# Fitting a helical minibinder to acylphosphatase

The surface of acylphosphatase covered here centres on a glycine-rich loop that runs into a helix bearing an arginine and a tryptophan. A second loop, neighbouring strands and the C-terminal tyrosine border the patch. A 79-residue minibinder lies across it, using its helices 2 and 3.

Target sequence: MKTVTMKVTGLVQGVGFRWTTQMIAQDLGITGTVKNNPDGSVSIVAQGEELPLEHFIKKIKASPSVAGHVDHVDLNTVSDAEKFTRFSVVY

Starting binder sequence: SDLEEFFGTLKELIREFVRRLKKVPPEKREAFLEAFLIRVSEEYQKLKKKHPDDPELLQIASDGVDDAWKKIFEIYRAQ

Computed backbone of the complex, before any changes:
């Protein structure tokens, strides 16, 4: 069980990014959150087993949305993270 | 308001998608889906260009795009 945060920059708001991220997370068994930030970026908390989590990160970097694109992902590993039981969009 | 017009446009795009999807050959349906998802997001970009410094308006619009994408995917999957 591993937890990461990602701050995602690019064309990532208004392009269905949060919805498609949630769908991918659910398909891979990843829990956590996704939210829009006021600066136009998207913040993700992703928790899961190492291999599914690596797959999730790869899909985010490649952009989950056909209407958008990802310019940069600031990825950090979190120690002693709270446990998530689902993947939620935070508004 | 510009938000009312925006949501009205998204609603019409969803209605057009419903009308046209079943007439699209199966091998072209994914491209058809993607074209409509892009059209929805382009409406957001128009609104952003008009109101670049209004984060509350743009968050409401962005939530609307997510909802429209969800609806379009649900319609697509039901075929």
């Amino acid at each position: 069980m591993k937890t990461v945060t990602m701050k995602v920059t690019g064309l990532v708001q208004g392009v269905g990014f949060r919805w498609t991220t949630q769908m991918i997370a659910q398909d891979l068994g990843i829990t956590g959150t996704v939210k829009n930030n006021p600066d136009g970026s998207v913040s993700i908390v992703a928790q899961g087993e190492e291999l599914p989590l690596e797959h999730f990160i790869k899909k985010i970097k490649a952009s989950p949305s056909v209407a958008g694109h990802v310019d940069h992902v600031d990825l950090n590993t979190v120690s002693d993270a709270e446990k998530f039981t689902r993947f939620s969009v935070v508004y | 308001s510009d938000l009312e017009e925006f949501f009205g446009t998204l609603k019409e795009l969803i209605r057009e998608f419903v009308r046209r999807l079943k007439k699209v050959p199966p091998e072209k349906r994914e491209a058809f889906l993607e074209a409509f998802l892009i059209r929805v997001s382009e409406e957001y970009q128009k609104l952003k260009k008009k109101h670049p410094d209004d984060p509350e308006l743009l968050q409401i619009a962005s939530d609307g795009v997510d909802d429209a994408w969800k609806k379009i995917f649900e319609i697509y999957r039901a075929q």

All structures and binding effects described here are computed predictions rather than measurements. Each trial applies a few mutations to the template, meaning the best design so far, and is compared with it. Every mutation is in the binder.

## The rim and the target's arginine

Trial 1 combines I38A on helix 2 with F73Y on helix 3, and is expected to hurt binding. I38 rests against the target's V66 and A67, whereas the short alanine keeps no lasting contact. Tyrosine meets the target's W19 just as phenylalanine does. The lost hydrophobic contact is the likelier cost, although the two mutations are not tested apart.

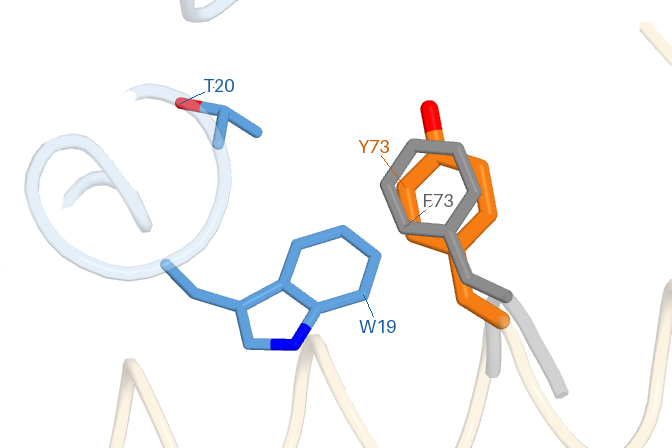
F73Y beside the target's W19 and T20, with the old side chain in gray, the new one in orange and target residues in blue. The close-ups each come from a single predicted structure, whose polar contacts are dashed; the discussion ignores those that don't recur across predictions.

In trial 2, Q45H on helix 2, with D63Y and K70R on helix 3, is expected to hurt greatly. Histidine turns a glancing approach into contact with the target's L11, and arginine stays against its W19. Tyrosine at 63 still touches the target's Y91 but has no charge to sustain the salt bridge to its R18. The binder's S62 also loses its hydrogen bond to the backbone of target G14. These polar losses plausibly outweigh the new packing.

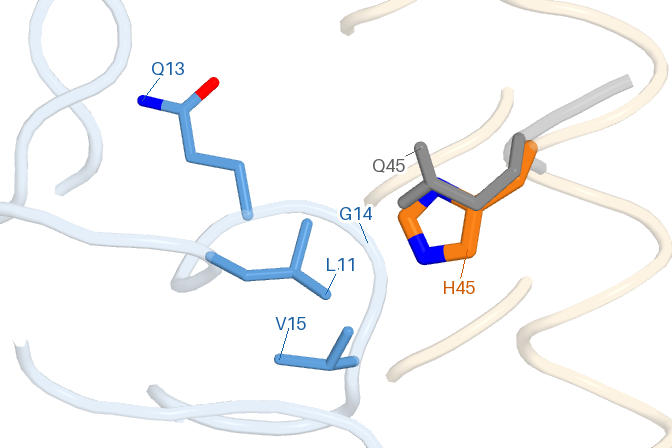
Q45H with the target's L11, Q13, G14 and V15.

S41G and D63E, in trial 3, are also expected to hurt badly. On helix 2, S41 hydrogen-bonds to the target's G14 backbone and touches its V15; glycine only grazes G14 and tends to destabilize helices. E63 keeps the negative charge and the contact with target Y91, yet loses the salt bridge to target R18, suggesting that side-chain length matters. The binder's S62 again loses its bond to G14.

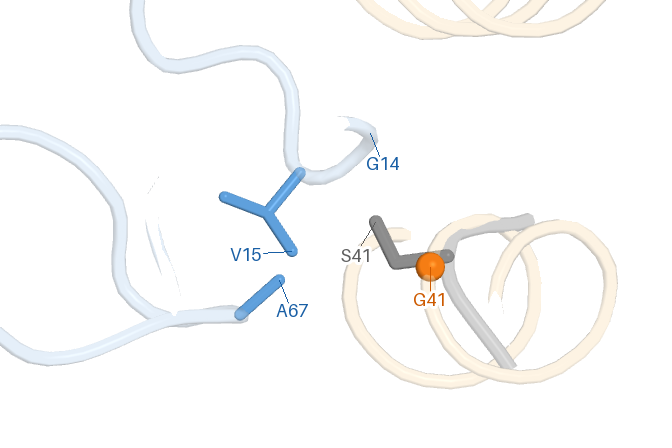
S41G with the target's G14, V15 and A67.

Trial 4 brings together I38H, Y44R and D63N, and is expected to hurt severely. The variant cannot be placed reliably on the target, so its contacts are unknown. It replaces the hydrophobic side chain beside the target's V66 and A67, the helix 2 ring covering its Q13 and G14, and a charge paired with its R18. Any of these could contribute.

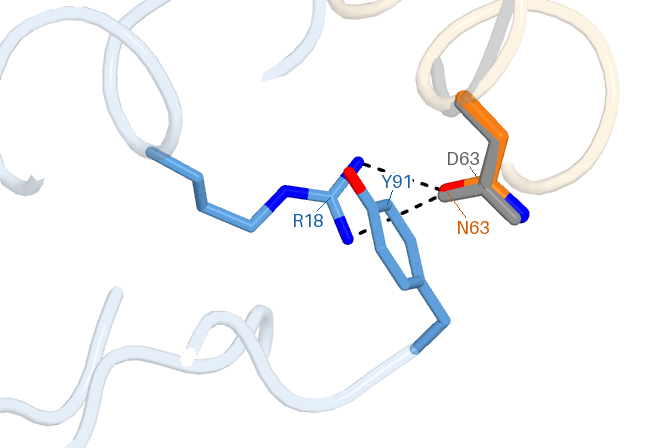
D63N with the target's R18 and Y91.

## Around the glycine-rich loop

For trial 5, Q59L and W69K on helix 3 are expected to hurt greatly. No dependable binding arrangement emerges. In the template, Q59 hydrogen-bonds to the target's Q13 and N36, which a leucine side chain cannot do. W69 spreads over the target's V15, G16, T20, S65 and A67, and a flexible, charged lysine seems a poor substitute for that broad ring.

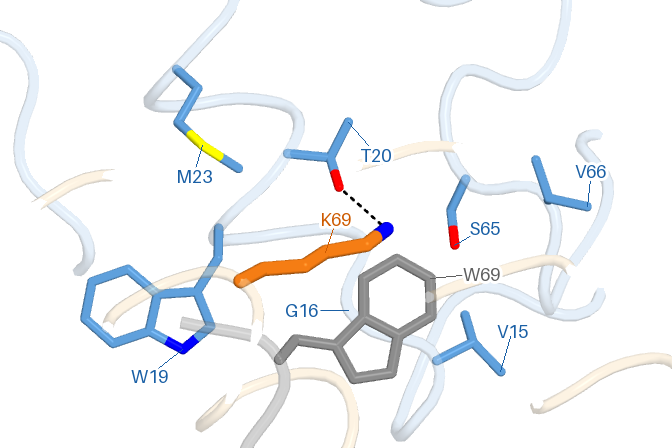
W69K with target residues including V15, G16, W19, T20 and S65.

Trial 6, with E34R and S41E on helix 2, is expected to hurt by a wide margin. Position 34 still touches the target's V66 despite its reversed charge. E41 keeps contact with target V15 and reaches A67, but gives up the backbone bond to G14. Placing a carboxylate among nonpolar side chains may cost more than the added contact returns.

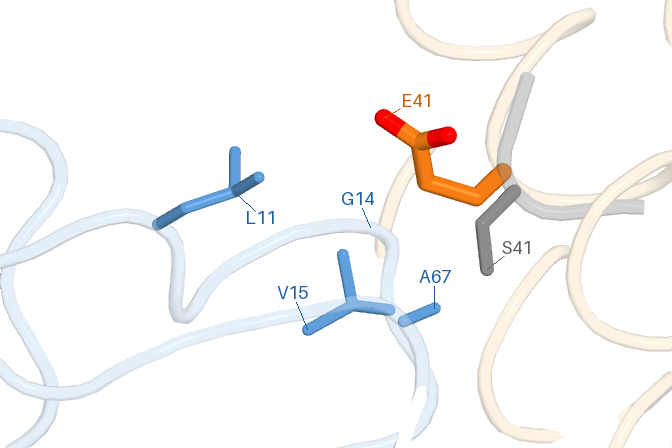
S41E with the target's L11, G14, V15 and A67.

The helix 3 mutations S62M, D63K and D66N make up trial 7 and are expected to hurt heavily. The model finds no trustworthy placement. In the template, S62 hydrogen-bonds to the target's G14, R18 and N36, while D63 and D66 form salt bridges with R18. Removing both acids and adding a positive charge probably leaves that arginine facing an unfavourable surface.

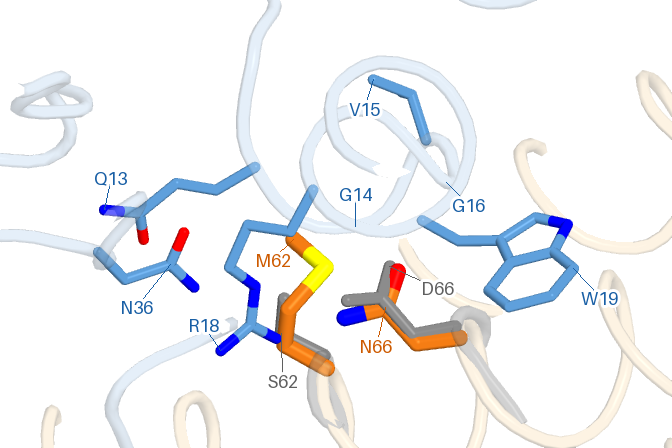
S62M and D66N, laid onto the template's pose, with target residues including G14, R18, W19 and N36.

Trial 8 introduces L21I, S41A and S62D, which together are expected to help. Position 21, on helix 1, has no persistent target contact before or after. A41 gives up serine's bond to target G14 but stays against V15, so that bond appears dispensable here. D62 keeps the hydrogen bonds to the target's G14 backbone and N36, touches Q13, and engages R18 through a salt bridge and a backbone hydrogen bond.

Nearby, the binder's D66 gains contact with target W19 and a bond to its backbone, while I38 loses target V66 and W69 loses target T20. The added charge pairing is an appealing explanation, but no mutation is isolated. All three enter the template.

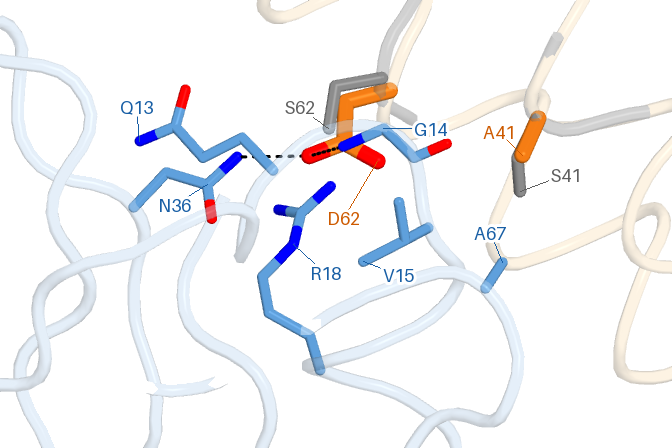
S62D and S41A with the target's Q13, G14, V15, R18, N36 and A67.

## Helix 3 along the arginine and tryptophan

Q59E and F73H, in trial 9, are expected to help. Position 59 trades its hydrogen bond to the target's N36 for a salt bridge with R18 and contact with Y91. Histidine takes over from phenylalanine against target W19. The binder's L37 and I38 now touch target V66, and D62 settles against R18, although D62 loses target Q13 and D66 loses its bond to the W19 backbone. Another acid beside the arginine plausibly drives the gain. Both mutations are carried forward.

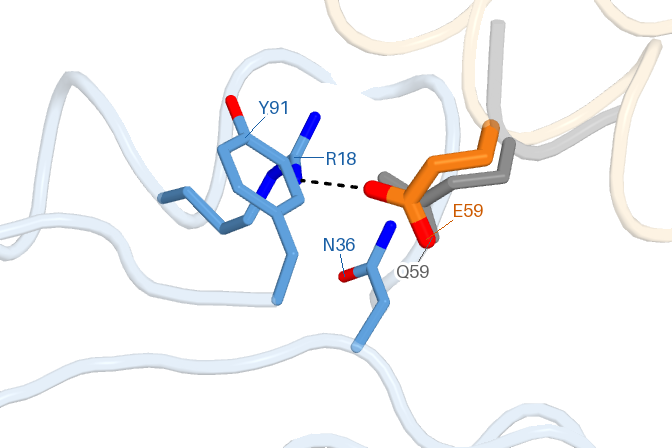
Q59E with the target's R18, N36 and Y91.

Trial 10 pairs D66G with K70Y and is expected to hurt greatly. Glycine abandons the salt bridge to target R18 and scarcely reaches W19, while tyrosine preserves lysine's contact with W19. The binder's E59 gains a bond to target N36 and W69 reaches W19, but D62 no longer lies against R18. The missing charge and a glycine within the helix are both likely costs.

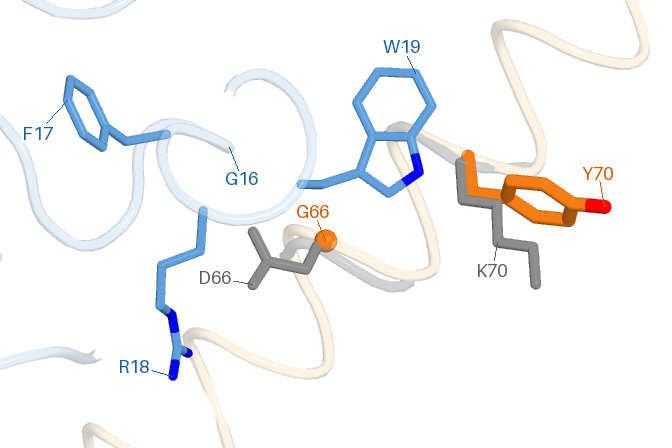
D66G and K70Y with the target's G16, F17, R18 and W19.

With W69F and H73F, trial 11 is expected to leave binding about the same. F69 still covers the target's V15 and G16, exchanging S65 and A67 for W19. F73 touches W19 as histidine does, and the binder's I38 slips off target V66. A smaller aromatic ring therefore seems tolerable at 69. Reverting 73 also hints that Q59E mattered more in trial 9, though the two changes here could offset each other. The template is unchanged.

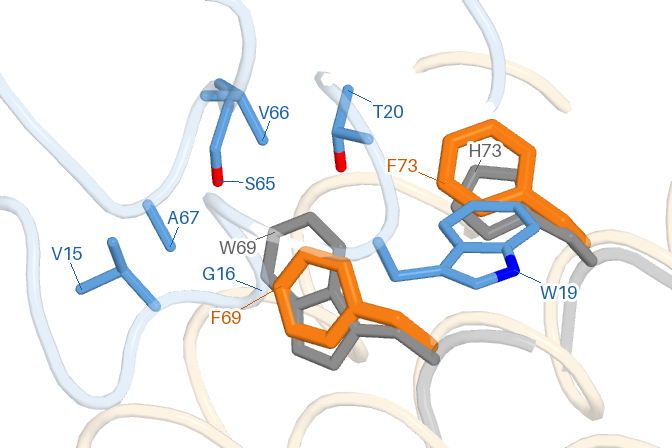
W69F and H73F with target residues including V15, G16, W19, S65 and A67.

## Where both helices meet the loop

In trial 12, Y44L and V65I are expected to hurt substantially. Leucine keeps contact with the target's G14 but loses Q13. On helix 3, the binder's V65 fits against target G14 and V15, yet the larger isoleucine only brushes this loop. E59 gains a bond to target N36, while D62 loses its packing against R18. The fit over the loop seems sensitive to shape, even among hydrophobic residues.

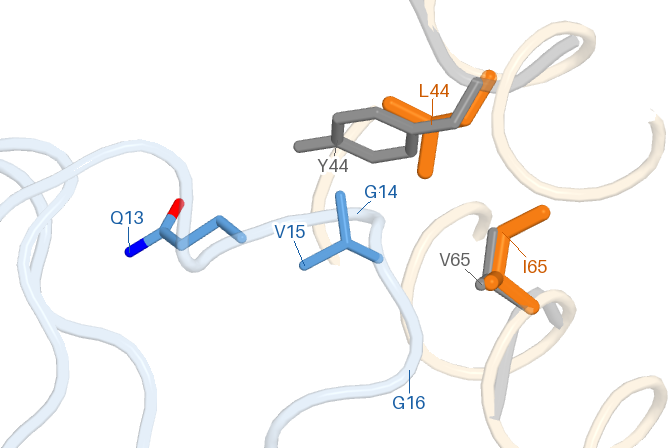
V65I and Y44L with the target's Q13, G14, V15 and G16.

Trial 13 makes I38M and D62H, and is expected to hurt severely. Its placement is too uncertain to show new contacts. Methionine replaces the branched side chain beside the target's V66 and A67, and histidine replaces the carboxylate linking its G14, R18 and N36. Since the variant with M62 also lacks a reliable placement, this site may need a short polar residue.

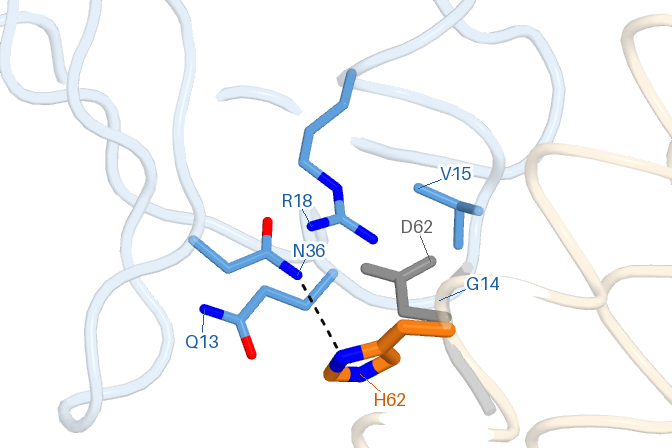
D62H with the target's Q13, G14, V15, R18 and N36.

A41Y and V65N, in trial 14, are expected to hurt greatly. Tyrosine extends beyond the target's V15 to L11 and A67, and asparagine hydrogen-bonds to its G14 backbone while losing V15. Meanwhile, the binder's I38 loses target V66 and A67, and Y44 loses target Q13. A bulky residue at 41 may prop helix 2 away from the surface, so new contacts need not mean a better fit.

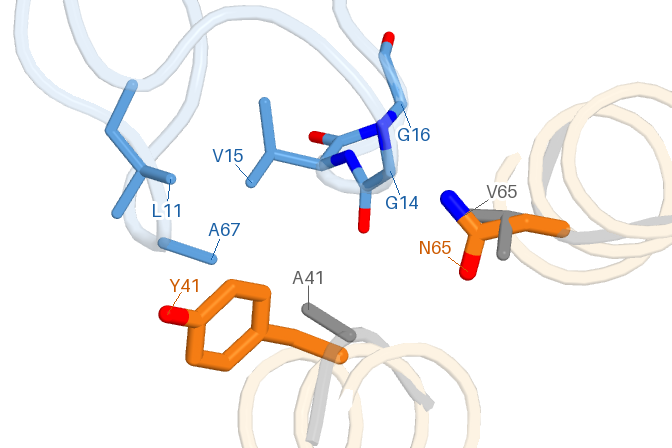
A41Y and V65N with the target's L11, G14, V15, G16 and A67.

## The flanks and the charged patch

Trial 15 combines E34Q, D63L and K70N, and is expected to hurt. Q34 stays against the target's V66, and N70 adds a hydrogen bond to its W19. Leucine still touches target Y91 but loses aspartate's hydrogen bond to it and the salt bridge with R18. The binder's E59 gains a bond to target N36, while D62 and V65 lose packing against target R18 and V15, respectively. As in earlier trials, removing D63 is a likely cost.

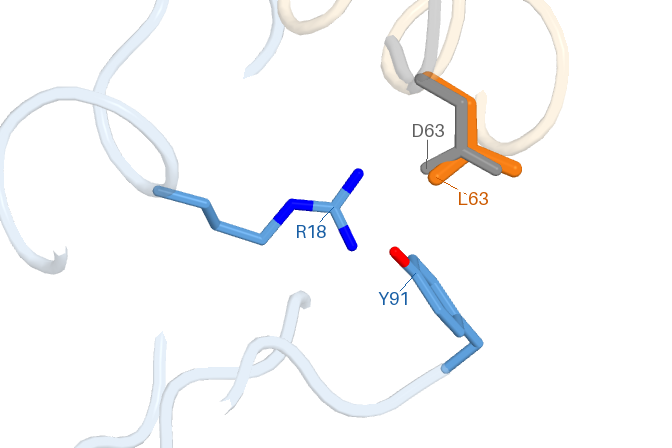
D63L with the target's R18 and Y91.

Together, E34M, Y44T and K70R are expected to hurt in trial 16. M34 and R70 preserve the contacts with the target's V66 and W19, and the binder's D62 gains contact with target G14. Threonine, like leucine before it, touches G14 but loses target Q13. This suggests that tyrosine's reach is useful at 44.

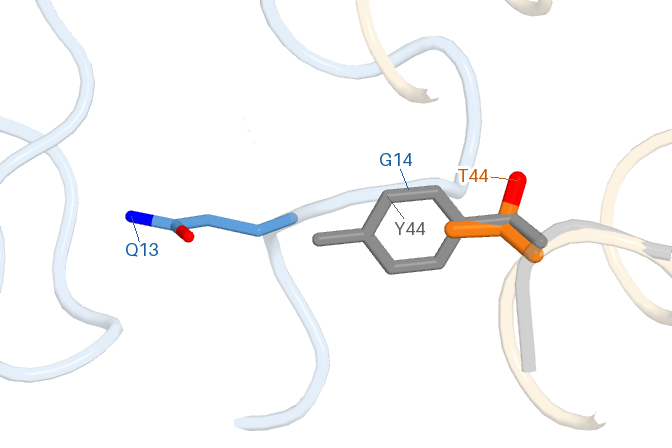
Y44T with the target's Q13 and G14.

Trial 17, with E59R and K70L, is expected to hurt greatly. Leucine remains against the target's W19, but R59 holds no stable contact, giving up both R18 and Y91. The binder's Y44 loses target Q13, and D62 loses its packing against R18. Repulsion between the two arginines is a reasonable explanation.

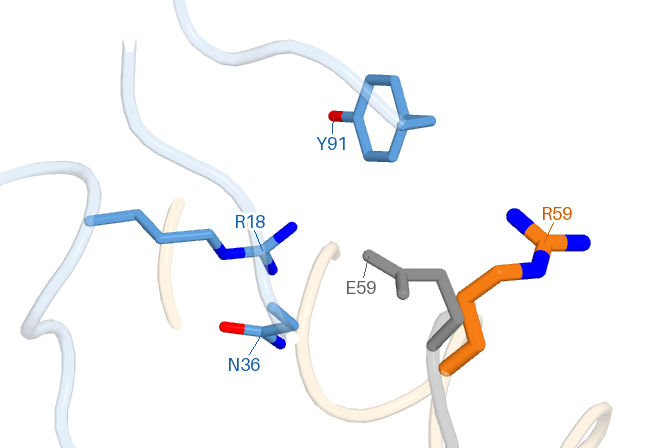
E59R with the target's R18, N36 and Y91.

D66N and H73Y, in trial 18, are expected to hurt. Asparagine touches the target's G16 and W19 and hydrogen-bonds to the backbone of R18 and W19, but cannot form the salt bridge. Y73 keeps its contact with W19. The binder's E59 gains a bond to target N36, while I38 loses target A67 and D62 loses packing against R18. Neutral hydrogen bonds apparently do not replace the charge, although Y73 may share the cost.

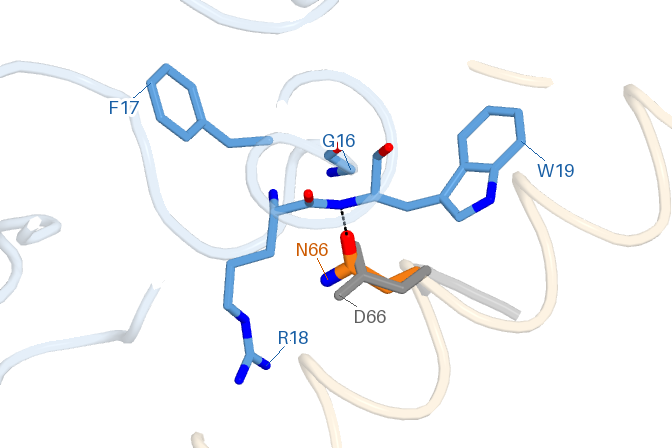
D66N with the target's G16, F17, R18 and W19.

Trial 19 places L37R, I38E and Y44D on helix 2, and is expected to hurt severely. No reliable complex is predicted. In the template, L37 and I38 cover the target's V66, I38 also meets A67, and Y44 lies over Q13 and G14. Charging this largely nonpolar face probably disrupts its packing and may disturb the binder's own fold.

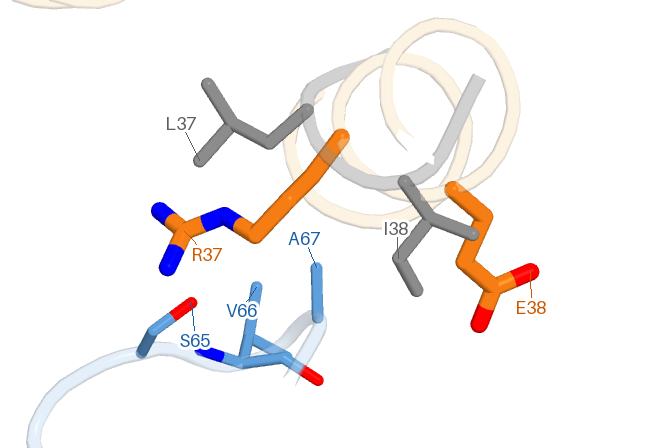
L37R and I38E, laid onto the template's pose, with the target's S65, V66 and A67.

## What this surface asks of a binder

The best design is the template from trial 9, carrying L21I, S41A, Q59E, S62D and F73H. It is predicted to bind far better than the starting design, with a confidently modelled interface.

Final binder sequence: SDLEEFFGTLKELIREFVRRIKKVPPEKREAFLEAFLIRVAEEYQKLKKKHPDDPELLEIADDGVDDAWKKIHEIYRAQ

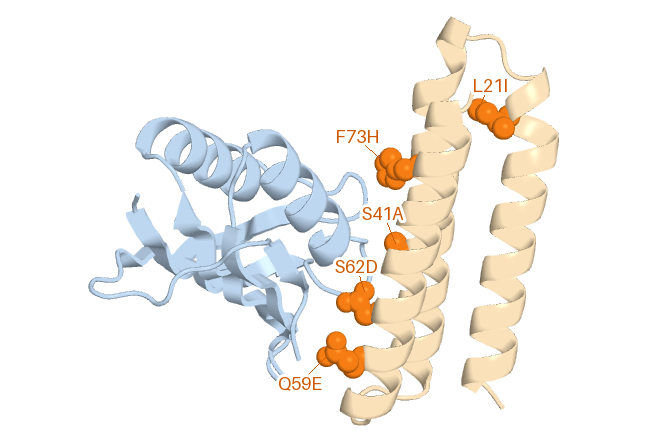
The whole final complex, with the target in pale blue, the binder in pale orange and side chains that differ from the start as orange spheres.

Above all, the predictions favor an acidic cluster on helix 3 around the target's R18: glutamate at 59 and aspartate at 62, 63 and 66. D62 also links the target's G14 backbone and N36, while D63 bonds to its Y91.

Around that cluster, they favor a close nonpolar fit. This means alanine at binder position 41 and valine at 65 against target V15, tyrosine at 44 over target Q13 and G14, and leucine and isoleucine at 37 and 38 against target V66. Position 69 suits tryptophan or phenylalanine. Binder positions 34, 70 and 73 keep their contacts through varied substitutions, so their preferences are less clear.

Because mutations are tested in groups, these preferences remain inferences. The predictions argue against neutralizing or reversing the acids, lengthening D63, putting bulk at 41 or 62, introducing glycine into the contact helices, and adding charge to the nonpolar contacts at 37, 38, 41, 44 and 69.